Biochemist: The target is an archaeal UspA domain-containing protein, a member of the universal stress protein family. The surface in question combines an exposed β-strand with a neighboring helix end and nearby loops. The binder is a 67-residue minibinder.
Target sequence: MIFMFRKVLFPTDFSEGAYRAVEVFEKRNKMEVGEVILLHVIDEGTLEELMDGYSFFYDNAEIELKDIKEKLKEEASRKLQEKAEEVKRAFRAKNVRTIIRFGIPWDEIVKVAEEENVSLIILPSRGKLSLSHEFLGSTVMRVLRKTKKPVLIIKEVDENELAKTKGTSG
Starting binder sequence: DEDDSLFIEIFIFNDGGTYSIFTLEEDSDGNLYALREDGTIVLELSADEDPDFLSVVERVIREVFLQ

Predicted starting complex, target first:
Amino acid sequence: MIFMFRKVLFPTDFSEGAYRAVEVFEKRNKMEVGEVILLHVIDEGTLEELMDGYSFFYDNAEIELKDIKEKLKEEASRKLQEKAEEVKRAFRAKNVRTIIRFGIPWDEIVKVAEEENVSLIILPSRGKLSLSHEFLGSTVMRVLRKTKKPVLIIKEVDENELAKTKGTSG
Amino acid sequence: DEDDSLFIEIFIFNDGGTYSIFTLEEDSDGNLYALREDGTIVLELSADEDPDFLSVVERVIREVFLQ
């Protein structure tokens, strides 16, 4: 097994971009990967919005925060487990582990990569209107600036996205 | 043409926190090219080699960082 693919961190936000990254591996990867760490970060902004909603109805924020976090973690865990089998096949992984974090996505991605001593971070990129690199999103750019681990960003040109770039929807 | 170029961007860090961007392109014959942002080809693989995605990524990293 090639060392760079021994332990790969793959963060997902369950978006279409994350799904397309899995499709690229399924279609184009013939190599075996050691372990894939499938990570989901529950964004602090999402938690804050839910806390504001619950504060409208409840006075005890301490109990409410714990309950909200447990519910969010349980839901994320179900989604990750559903994706783990798909990721194992697509990445040809010997093993897939799931990890759930709370915090700022780019910060937690960098932290998990160091804690797990991953050999590679794979980030999906939601394509913009350009076929070359242009705008990668704040999370991706911050991960690139903060990590010392190799990062692979996967962007596949979609004929529908290409048509939008050429003004078909204009 | 649905079998035209497939773009996969590869970001490779060095020790200085600087990153490089590479694009993988596939032509109609199945040949793969890894290019820098300015269009310079850093790796060319013939379709006859039956190149594999991660193998190409690993070779690009070697060509750039192990020179």
How does the binder cover that surface?

Structural biologist: Strand 1 of the binder runs beside the target strand around Val151 to Ile154, with backbone hydrogen bonds from binder Glu9 to target Ile153 and from binder Phe11 to target Val151. Binder helix 1 covers target Met4, Phe5, Phe25 and Arg28, plus the Asn29 to Met31 loop. Binder Glu26 forms a salt bridge with target Arg28. Structures and binding outcomes alike are computed from models of the two proteins together; none of this has been measured.

Biochemist: The starting design is our first template. Tell me what Val64→Ala, near the end of helix 1, does to affinity for the target.

Structural biologist: Leaves it about unchanged, by prediction, so the template stays. Val64 has no steady contact with the target, and neither does Ala64. Trimming a side chain that isn't at the interface probably costs little there.

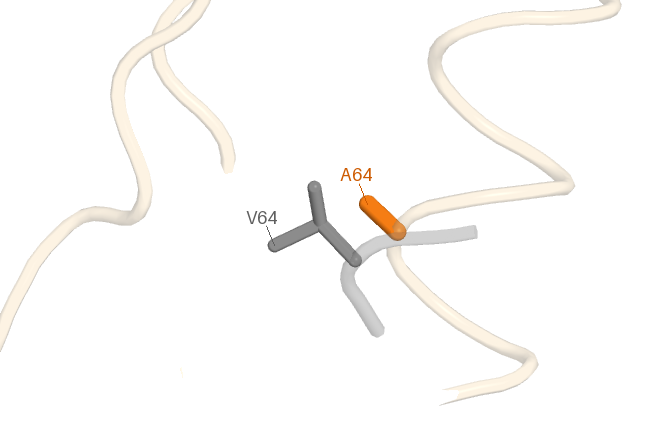
Close-up of Val64→Ala, with the old side chain gray and the new one orange; target residues would be blue, but none is close enough to be drawn. Throughout, dashed lines are the polar contacts of just the one model drawn; the text counts only contacts that most of the models share.

Biochemist: Does Glu37→Pro + Phe53→Tyr + Leu54→Asp reduce how well the binder holds onto the target? Residue 37 is in a loop; 53 and 54 are at the start of helix 1.

Structural biologist: Yes, the predicted hold is greatly reduced, and the template stays. Before the change, Phe53 lies against target Phe25 and Arg28, while Leu54 sits among target Phe5, Phe25, Asn29 and Met31. Glu37 touches nothing steadily. The variant can't be placed reliably, so its new contacts are unknown. A charged Asp in Leu54's largely greasy surroundings is a plausible problem, but the three changes can't be separated.

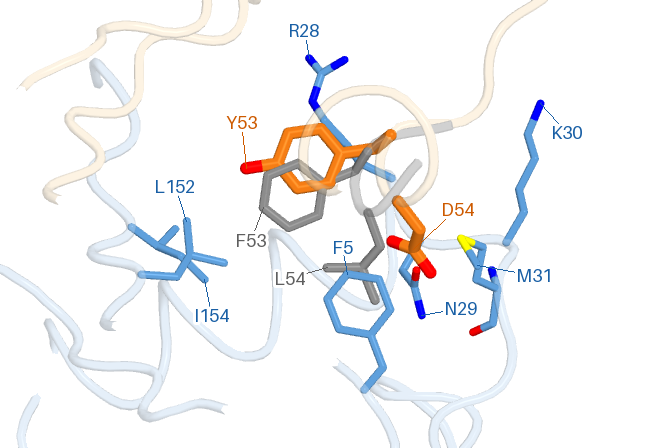
Close-up of Phe53→Tyr and Leu54→Asp, laid onto the earlier design's pose, near target Phe5, Arg28, Asn29 and Met31.

Biochemist: Is Asp52→Asn, in the loop just before helix 1, likely to be harmful to binding?

Structural biologist: No, it's predicted to be about neutral, and the template stays. The Asp52 side chain hydrogen-bonds to the backbone of target Lys30 and rests against Lys30 and Met31. Asn52 keeps both neighbors but loses the hydrogen bond. Asn is similar in size to Asp, which may be why the contacts survive the loss of charge.

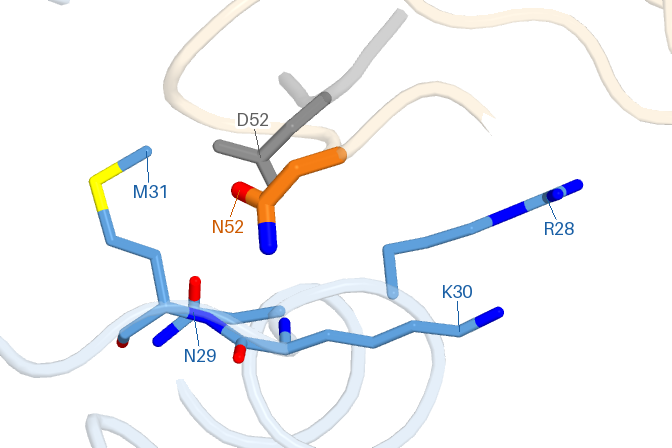
Close-up of Asp52→Asn beside target Arg28, Asn29, Lys30 and Met31.

Biochemist: Weaker or stronger: the binder with Phe13→Tyr + Tyr19→Ile + Glu58→Val? Those are on strand 1, strand 2 and helix 1.

Structural biologist: Weaker, according to the model, so the template is kept. Phe13 starts against target Leu144, Arg145 and Thr147; Tyr13 keeps Leu144 and adds a side-chain hydrogen bond to the backbone of Arg145. Ile19 gains Leu144, where Tyr19 had only grazed Met141. Val58 keeps target Ile2 and Phe5 but loses Met4. The binder also settles differently on the target, so the contacts don't say which change is to blame.

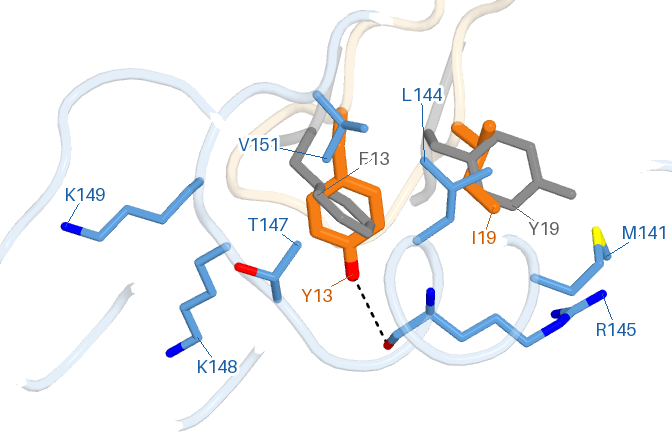
Close-up of Phe13→Tyr and Tyr19→Ile near target Met141, Leu144, Arg145 and Thr147.

Biochemist: Claim: the Phe13→Leu + Val57→Tyr + Glu58→Phe variant is a better binder than the template. Agree or disagree? Positions 57 and 58 are neighbors on helix 1.

Structural biologist: Disagree; it's predicted to bind far worse, and the template stays. In the template, Phe13 has the contacts just described, Val57 meets target Leu152, and Glu58 lies against Ile2, Met4 and Phe5. No dependable placement emerges for the variant. Two bulky aromatics side by side on the helix may be hard to fit, though Phe13→Leu could also contribute.

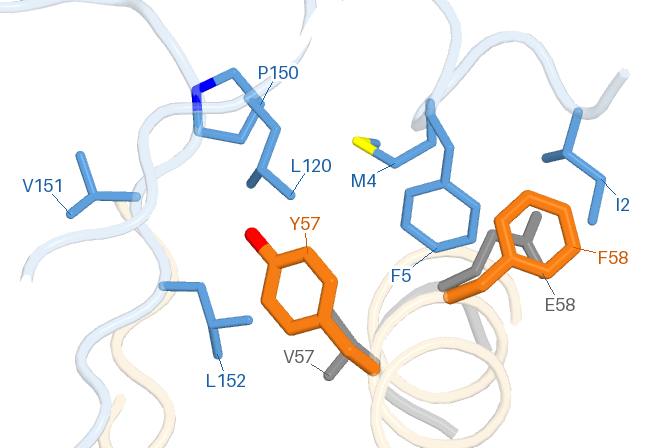
Close-up of Val57→Tyr and Glu58→Phe near target Ile2, Met4, Phe5 and Leu152.

Biochemist: Tell me what Phe7→Val + Ile10→Leu + Phe53→Ile does to affinity. The first two are on strand 1, the third on helix 1.

Structural biologist: Raises it, by a large predicted margin, so this variant becomes the new template. Phe7 had touched target Leu131 and Val157; Val7 touches Leu129 and Val157, and its backbone now hydrogen-bonds to Lys155. Leu10 stays on Leu152, as Ile10 did. Ile53 keeps Arg28, adds a backbone hydrogen bond to it, and gives up Phe25. Asp52 loses its hydrogen bond to Lys30. The extra backbone pairing may help, but the gain belongs to the trio, not to any one change.

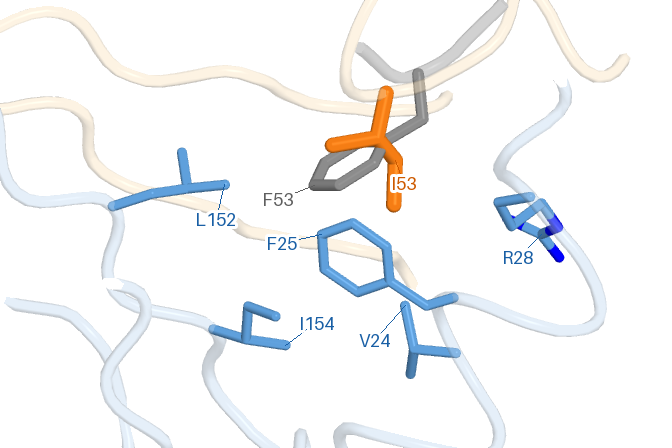
Close-up of Phe53→Ile near target Val24, Phe25, Arg28 and Leu152.

Biochemist: Now on that template, does Asp3→Glu + Phe11→Ala + Ile21→Leu reduce how well the binder holds on? Residue 3 is in the leading loop, 11 on strand 1 and 21 on strand 2.

Structural biologist: No, the hold is predicted to be about the same, and the template doesn't change. Phe11 touches target His133, Leu144 and Ile153; Ala11 loses all three but keeps the backbone hydrogen bond to Val151. Ile21 loses His133 on becoming Leu, and residue 3 goes from a faint brush with Glu159 to nothing steady. The retained backbone bond may explain part of the tolerance.

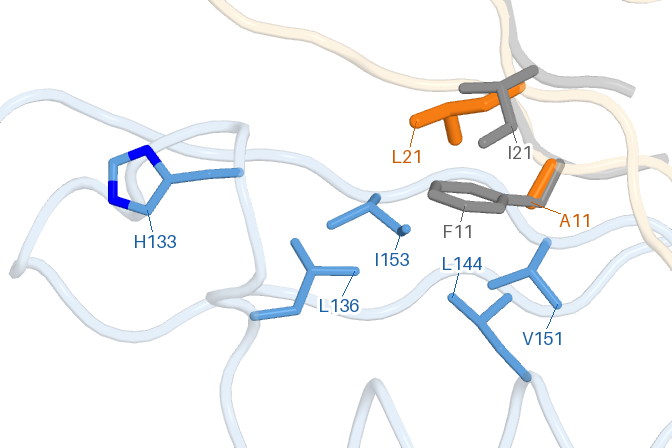
Close-up of Phe11→Ala and Ile21→Leu near target His133, Leu144, Val151 and Ile153.

Biochemist: Is Phe13→Glu, toward the end of strand 1, likely to be harmful?

Structural biologist: No, likely neutral in the model, so the template stays. In this template Phe13 lies against target Lys148. Glu13 forms a salt bridge with that same lysine. Opposite charges suit each other, and that may simply replace what the aromatic contact provided.

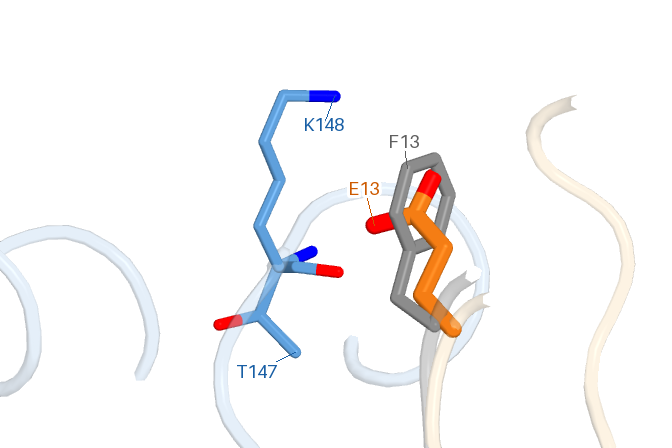
Close-up of Phe13→Glu near target Thr147 and Lys148.

Biochemist: Weaker or stronger: the binder with Glu9→Asp + Ile53→Val + Arg62→Tyr? That's strand 1 and two places on helix 1.

Structural biologist: Weaker, as predicted, and the template remains. Asp9 keeps the backbone hydrogen bond to target Ile153 and gains a salt bridge with Lys155. Val53 keeps both its backbone bond to Arg28 and its contact there. Arg62 had only light contact with Phe3 and Met4, and Tyr62 has nothing steady. These contacts don't account for the drop, and the three changes can't be told apart.

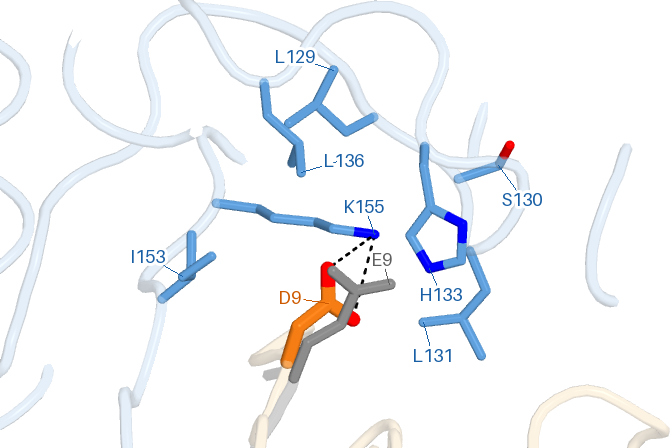
Close-up of Glu9→Asp near target Leu129, Leu131, Ile153 and Lys155.

Biochemist: Claim: the Ile8→Ala variant, changed on strand 1, is a better binder than the template. Agree or disagree?

Structural biologist: Agree, it's predicted to bind better, and it becomes the new template. Ile8 touches target Leu152; Ala8 touches Leu152 and Ile154. Nearby, Leu6 moves from Val24 to Lys155 and Ile53 picks up Phe25, while Val7 loses Val157 and Phe11 loses His133. A smaller side chain may simply fit better here. As a single change, this one earns its own credit.

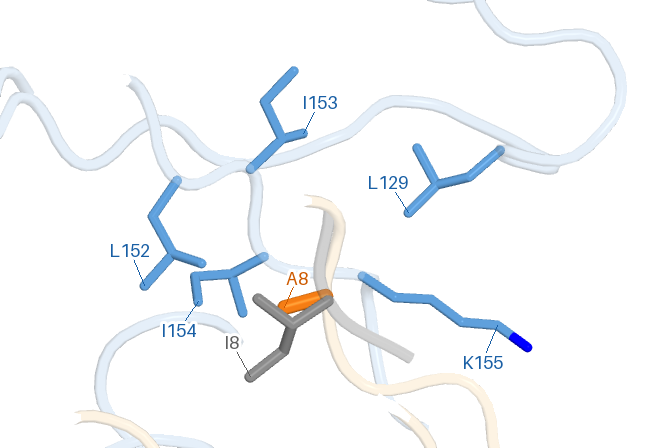
Close-up of Ile8→Ala near target Leu152, Ile153, Ile154 and Lys155.

Biochemist: With Ala8 in place, tell me what Phe13→Glu does to affinity.

Structural biologist: Leaves it about unchanged, the model predicts, so the template stays. Phe13 and Glu13 both lie against target Lys148, this time without a modelled salt bridge. The position seems to accept either an aromatic or an acid beside that lysine.

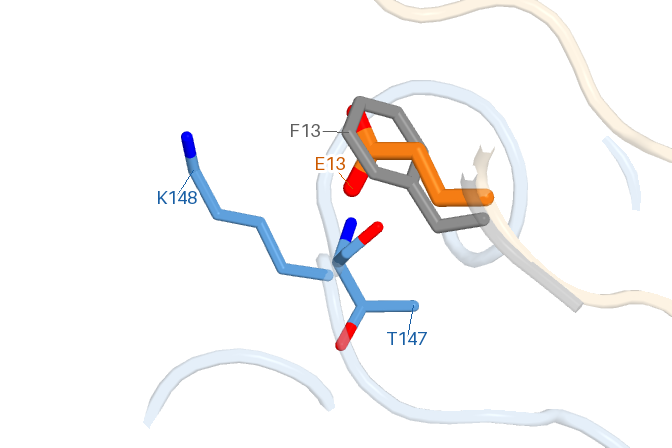
Close-up of Phe13→Glu, in the template carrying Ala8, near target Thr147 and Lys148.

Biochemist: Does Leu24→Asn + Gly30→Arg + Glu58→Arg reduce how well the binder holds on? Those are on strand 2, strand 3 and helix 1.

Structural biologist: Yes, the hold is predicted to be much reduced, and the template is kept. Arg58 keeps target Met4 and Phe5 and adds Met31. Leu24 had only a slight touch on Leu152, which Asn24 loses; residue 30 has no steady contact either way. The binder shifts on the target, and Tyr19 loses Leu144 and Thr147 while Glu26 loses its salt bridge with Arg28. Those losses may explain the drop, but not which change causes them.

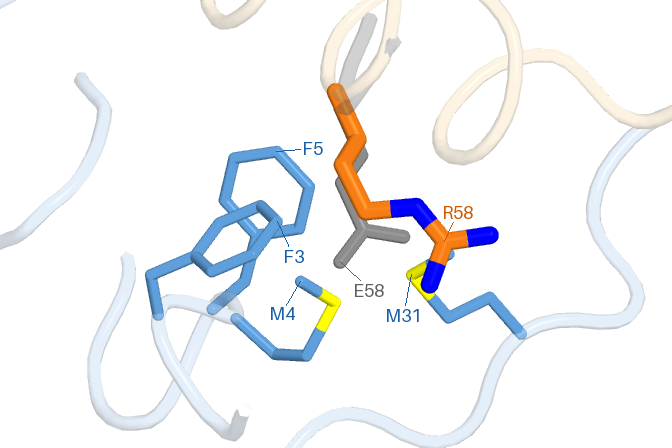
Close-up of Glu58→Arg near target Phe3, Met4, Phe5 and Met31.

Biochemist: Is Leu24→Met, by itself on strand 2, likely to be harmful?

Structural biologist: No, likely neutral by prediction, and the template stays. Leu24's slight touch on target Leu152 disappears, and so does Ala8's contact with that residue. Met is also hydrophobic, which may be why the swap is tolerated.

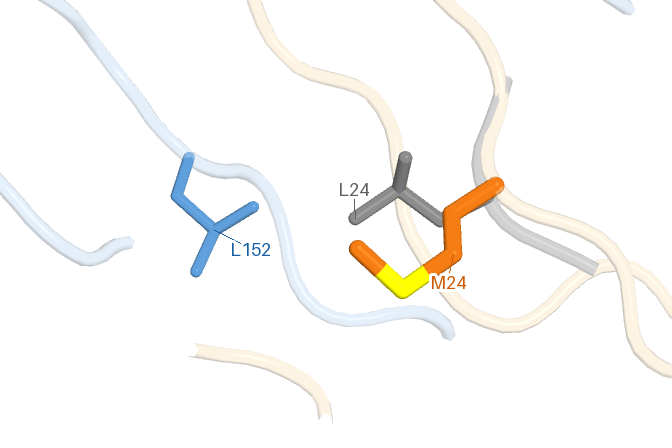
Close-up of Leu24→Met near target Leu152.

Biochemist: Weaker or stronger: the binder with Phe13→Trp, on strand 1?

Structural biologist: Neither, in the prediction, so there's no new template. Trp13 rests against target Lys148 just as Phe13 does. One aromatic replaces another, and the extra size seems to bring nothing.

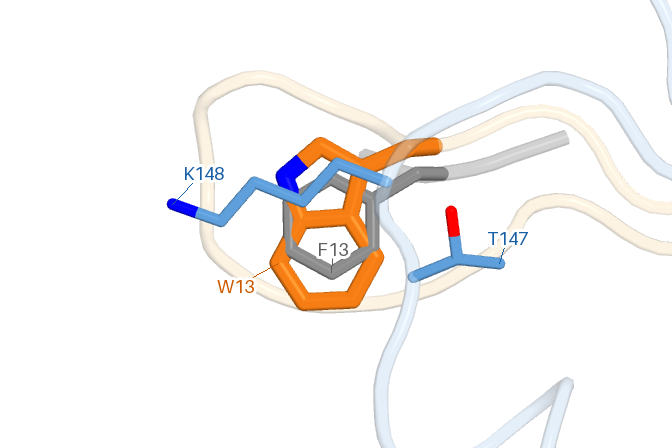
Close-up of Phe13→Trp near target Thr147 and Lys148.

Biochemist: Claim: the Glu9→Ile variant, on strand 1, is a better binder than the template. Agree or disagree?

Structural biologist: Disagree; it's predicted to be about equal, and the template stays. Both residues make the backbone hydrogen bond to target Ile153. Ile9 adds Leu129, Ser130 and Leu131, but Leu6 loses Lys155 and Ala8 loses Leu152 and Ile154. The gains and losses may roughly cancel.

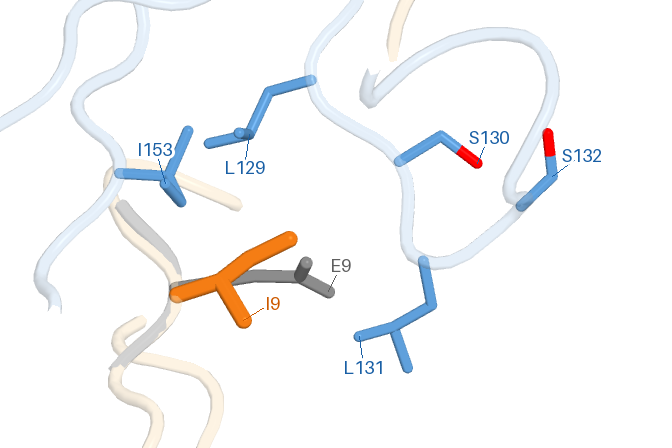
Close-up of Glu9→Ile near target Leu129, Ser130, Leu131 and Ile153.

Biochemist: Tell me what Glu58→Pro, within helix 1, does to affinity.

Structural biologist: Lowers it, by prediction, so the template holds. Glu58 touches target Met4 and Phe5; Pro58 touches Met1 and Phe5, and Ser55 gains Met31. Proline fits poorly inside helices, so a disturbed helix is a reasonable suspicion. Here the change is alone, so the loss is its own.

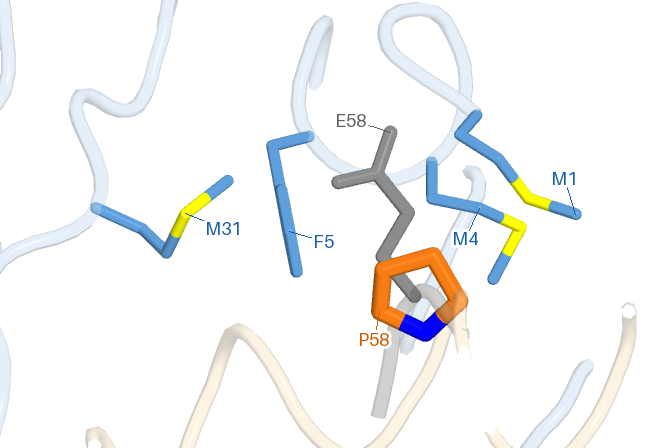
Close-up of Glu58→Pro near target Met1, Met4, Phe5 and Met31.

Biochemist: Does Ser5→Glu, at the start of strand 1, reduce how well the binder holds on?

Structural biologist: No, the hold is predicted to be about unaffected, and the template stays. Ser5 has no steady contact, while Glu5 forms a salt bridge with target Arg28. Glu26 already pairs with that arginine, so a second acid may add little.

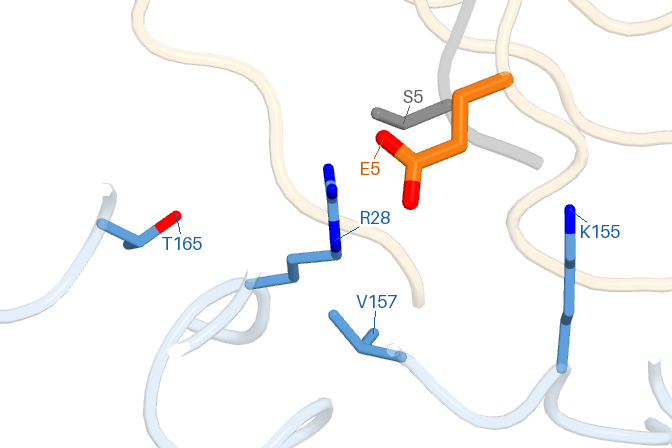
Close-up of Ser5→Glu near target Arg28, Lys155, Val157 and Thr165.

Biochemist: Is Leu6→Lys + Leu10→Met + Glu58→Phe likely to be harmful? That's two strand 1 positions and one on helix 1.

Structural biologist: Yes, likely harmful in the model, and the template stays. Leu6 rests against target Lys155, but Lys6 only skims it and Leu129. Leu10's contact with Leu152 also thins out with Met10. Phe58 keeps Met4 and Phe5. Two like charges at Lys6 and Lys155 may repel, though the changes came together.

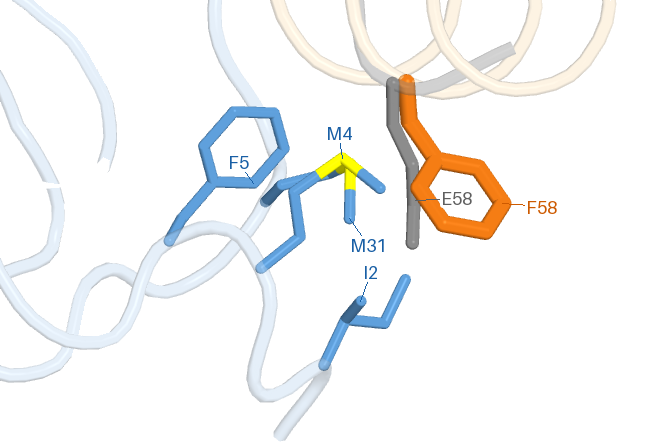
Close-up of Glu58→Phe near target Ile2, Met4, Phe5 and Met31.

Biochemist: Weaker or stronger: the binder with Ile61→Met, further along helix 1?

Structural biologist: Neither, by prediction; the two are about equal, so the template stays. Ile61 and Met61 both lie against target Met4 and Pro150, and Phe11 regains His133. One hydrophobic side chain appears to do the other's job.

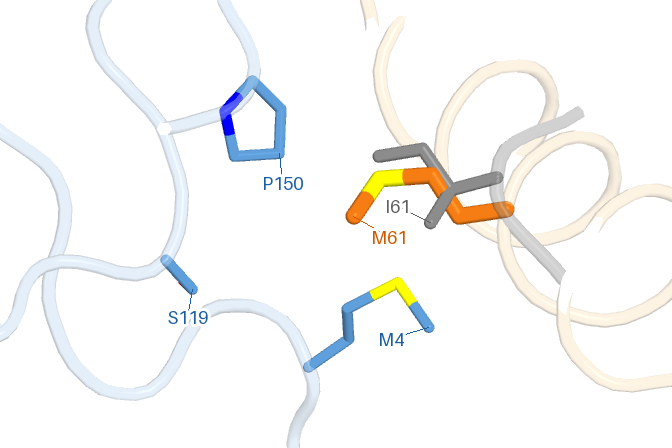
Close-up of Ile61→Met near target Met4, Ser119 and Pro150.

Biochemist: So which design ends up best?

Structural biologist: The template with Val7, Ala8, Leu10 and Ile53, predicted to bind far better than the starting design.
Final binder sequence: DEDDSLVAELFIFNDGGTYSIFTLEEDSDGNLYALREDGTIVLELSADEDPDILSVVERVIREVFLQ

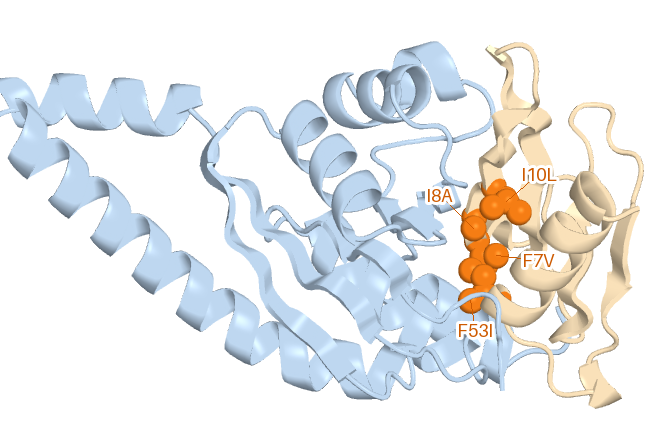
The whole final complex, with the target pale blue, the binder pale orange, and the side chains that differ from the start as orange spheres.

Biochemist: What does this target want from a binder?

Structural biologist: The predictions favor a strand paired with the target's Val151 to Lys155 edge, through backbone hydrogen bonds from binder residues 7, 9 and 11. Position 8 favors a small Ala, the clearest single lesson. Val7, Leu10 and Ile53 are favored as a set; their separate shares are unknown. Side chains at 9 and 13 have some freedom: Glu or Ile at 9, and Phe, Glu or Trp at 13, come out about equal.

On helix 1, hydrophobic residues at 54, 57 and 61 cover target Met4, Phe5, Phe25, Met31, Leu152 and Pro150. Ile and Met are interchangeable at 61. Keep Glu58: Pro is unfavorable by itself, and Val, Phe and Arg appear only in combinations that lose. Keep Glu26 opposite Arg28 too, though a second acid at 5 brings no predicted gain.

Be wary of Asp at 54, Tyr at 57 and Lys at 6. Each appears only in losing combinations, so the case against them is suggestive, not proven. And a new contact, even a salt bridge, doesn't guarantee a better prediction.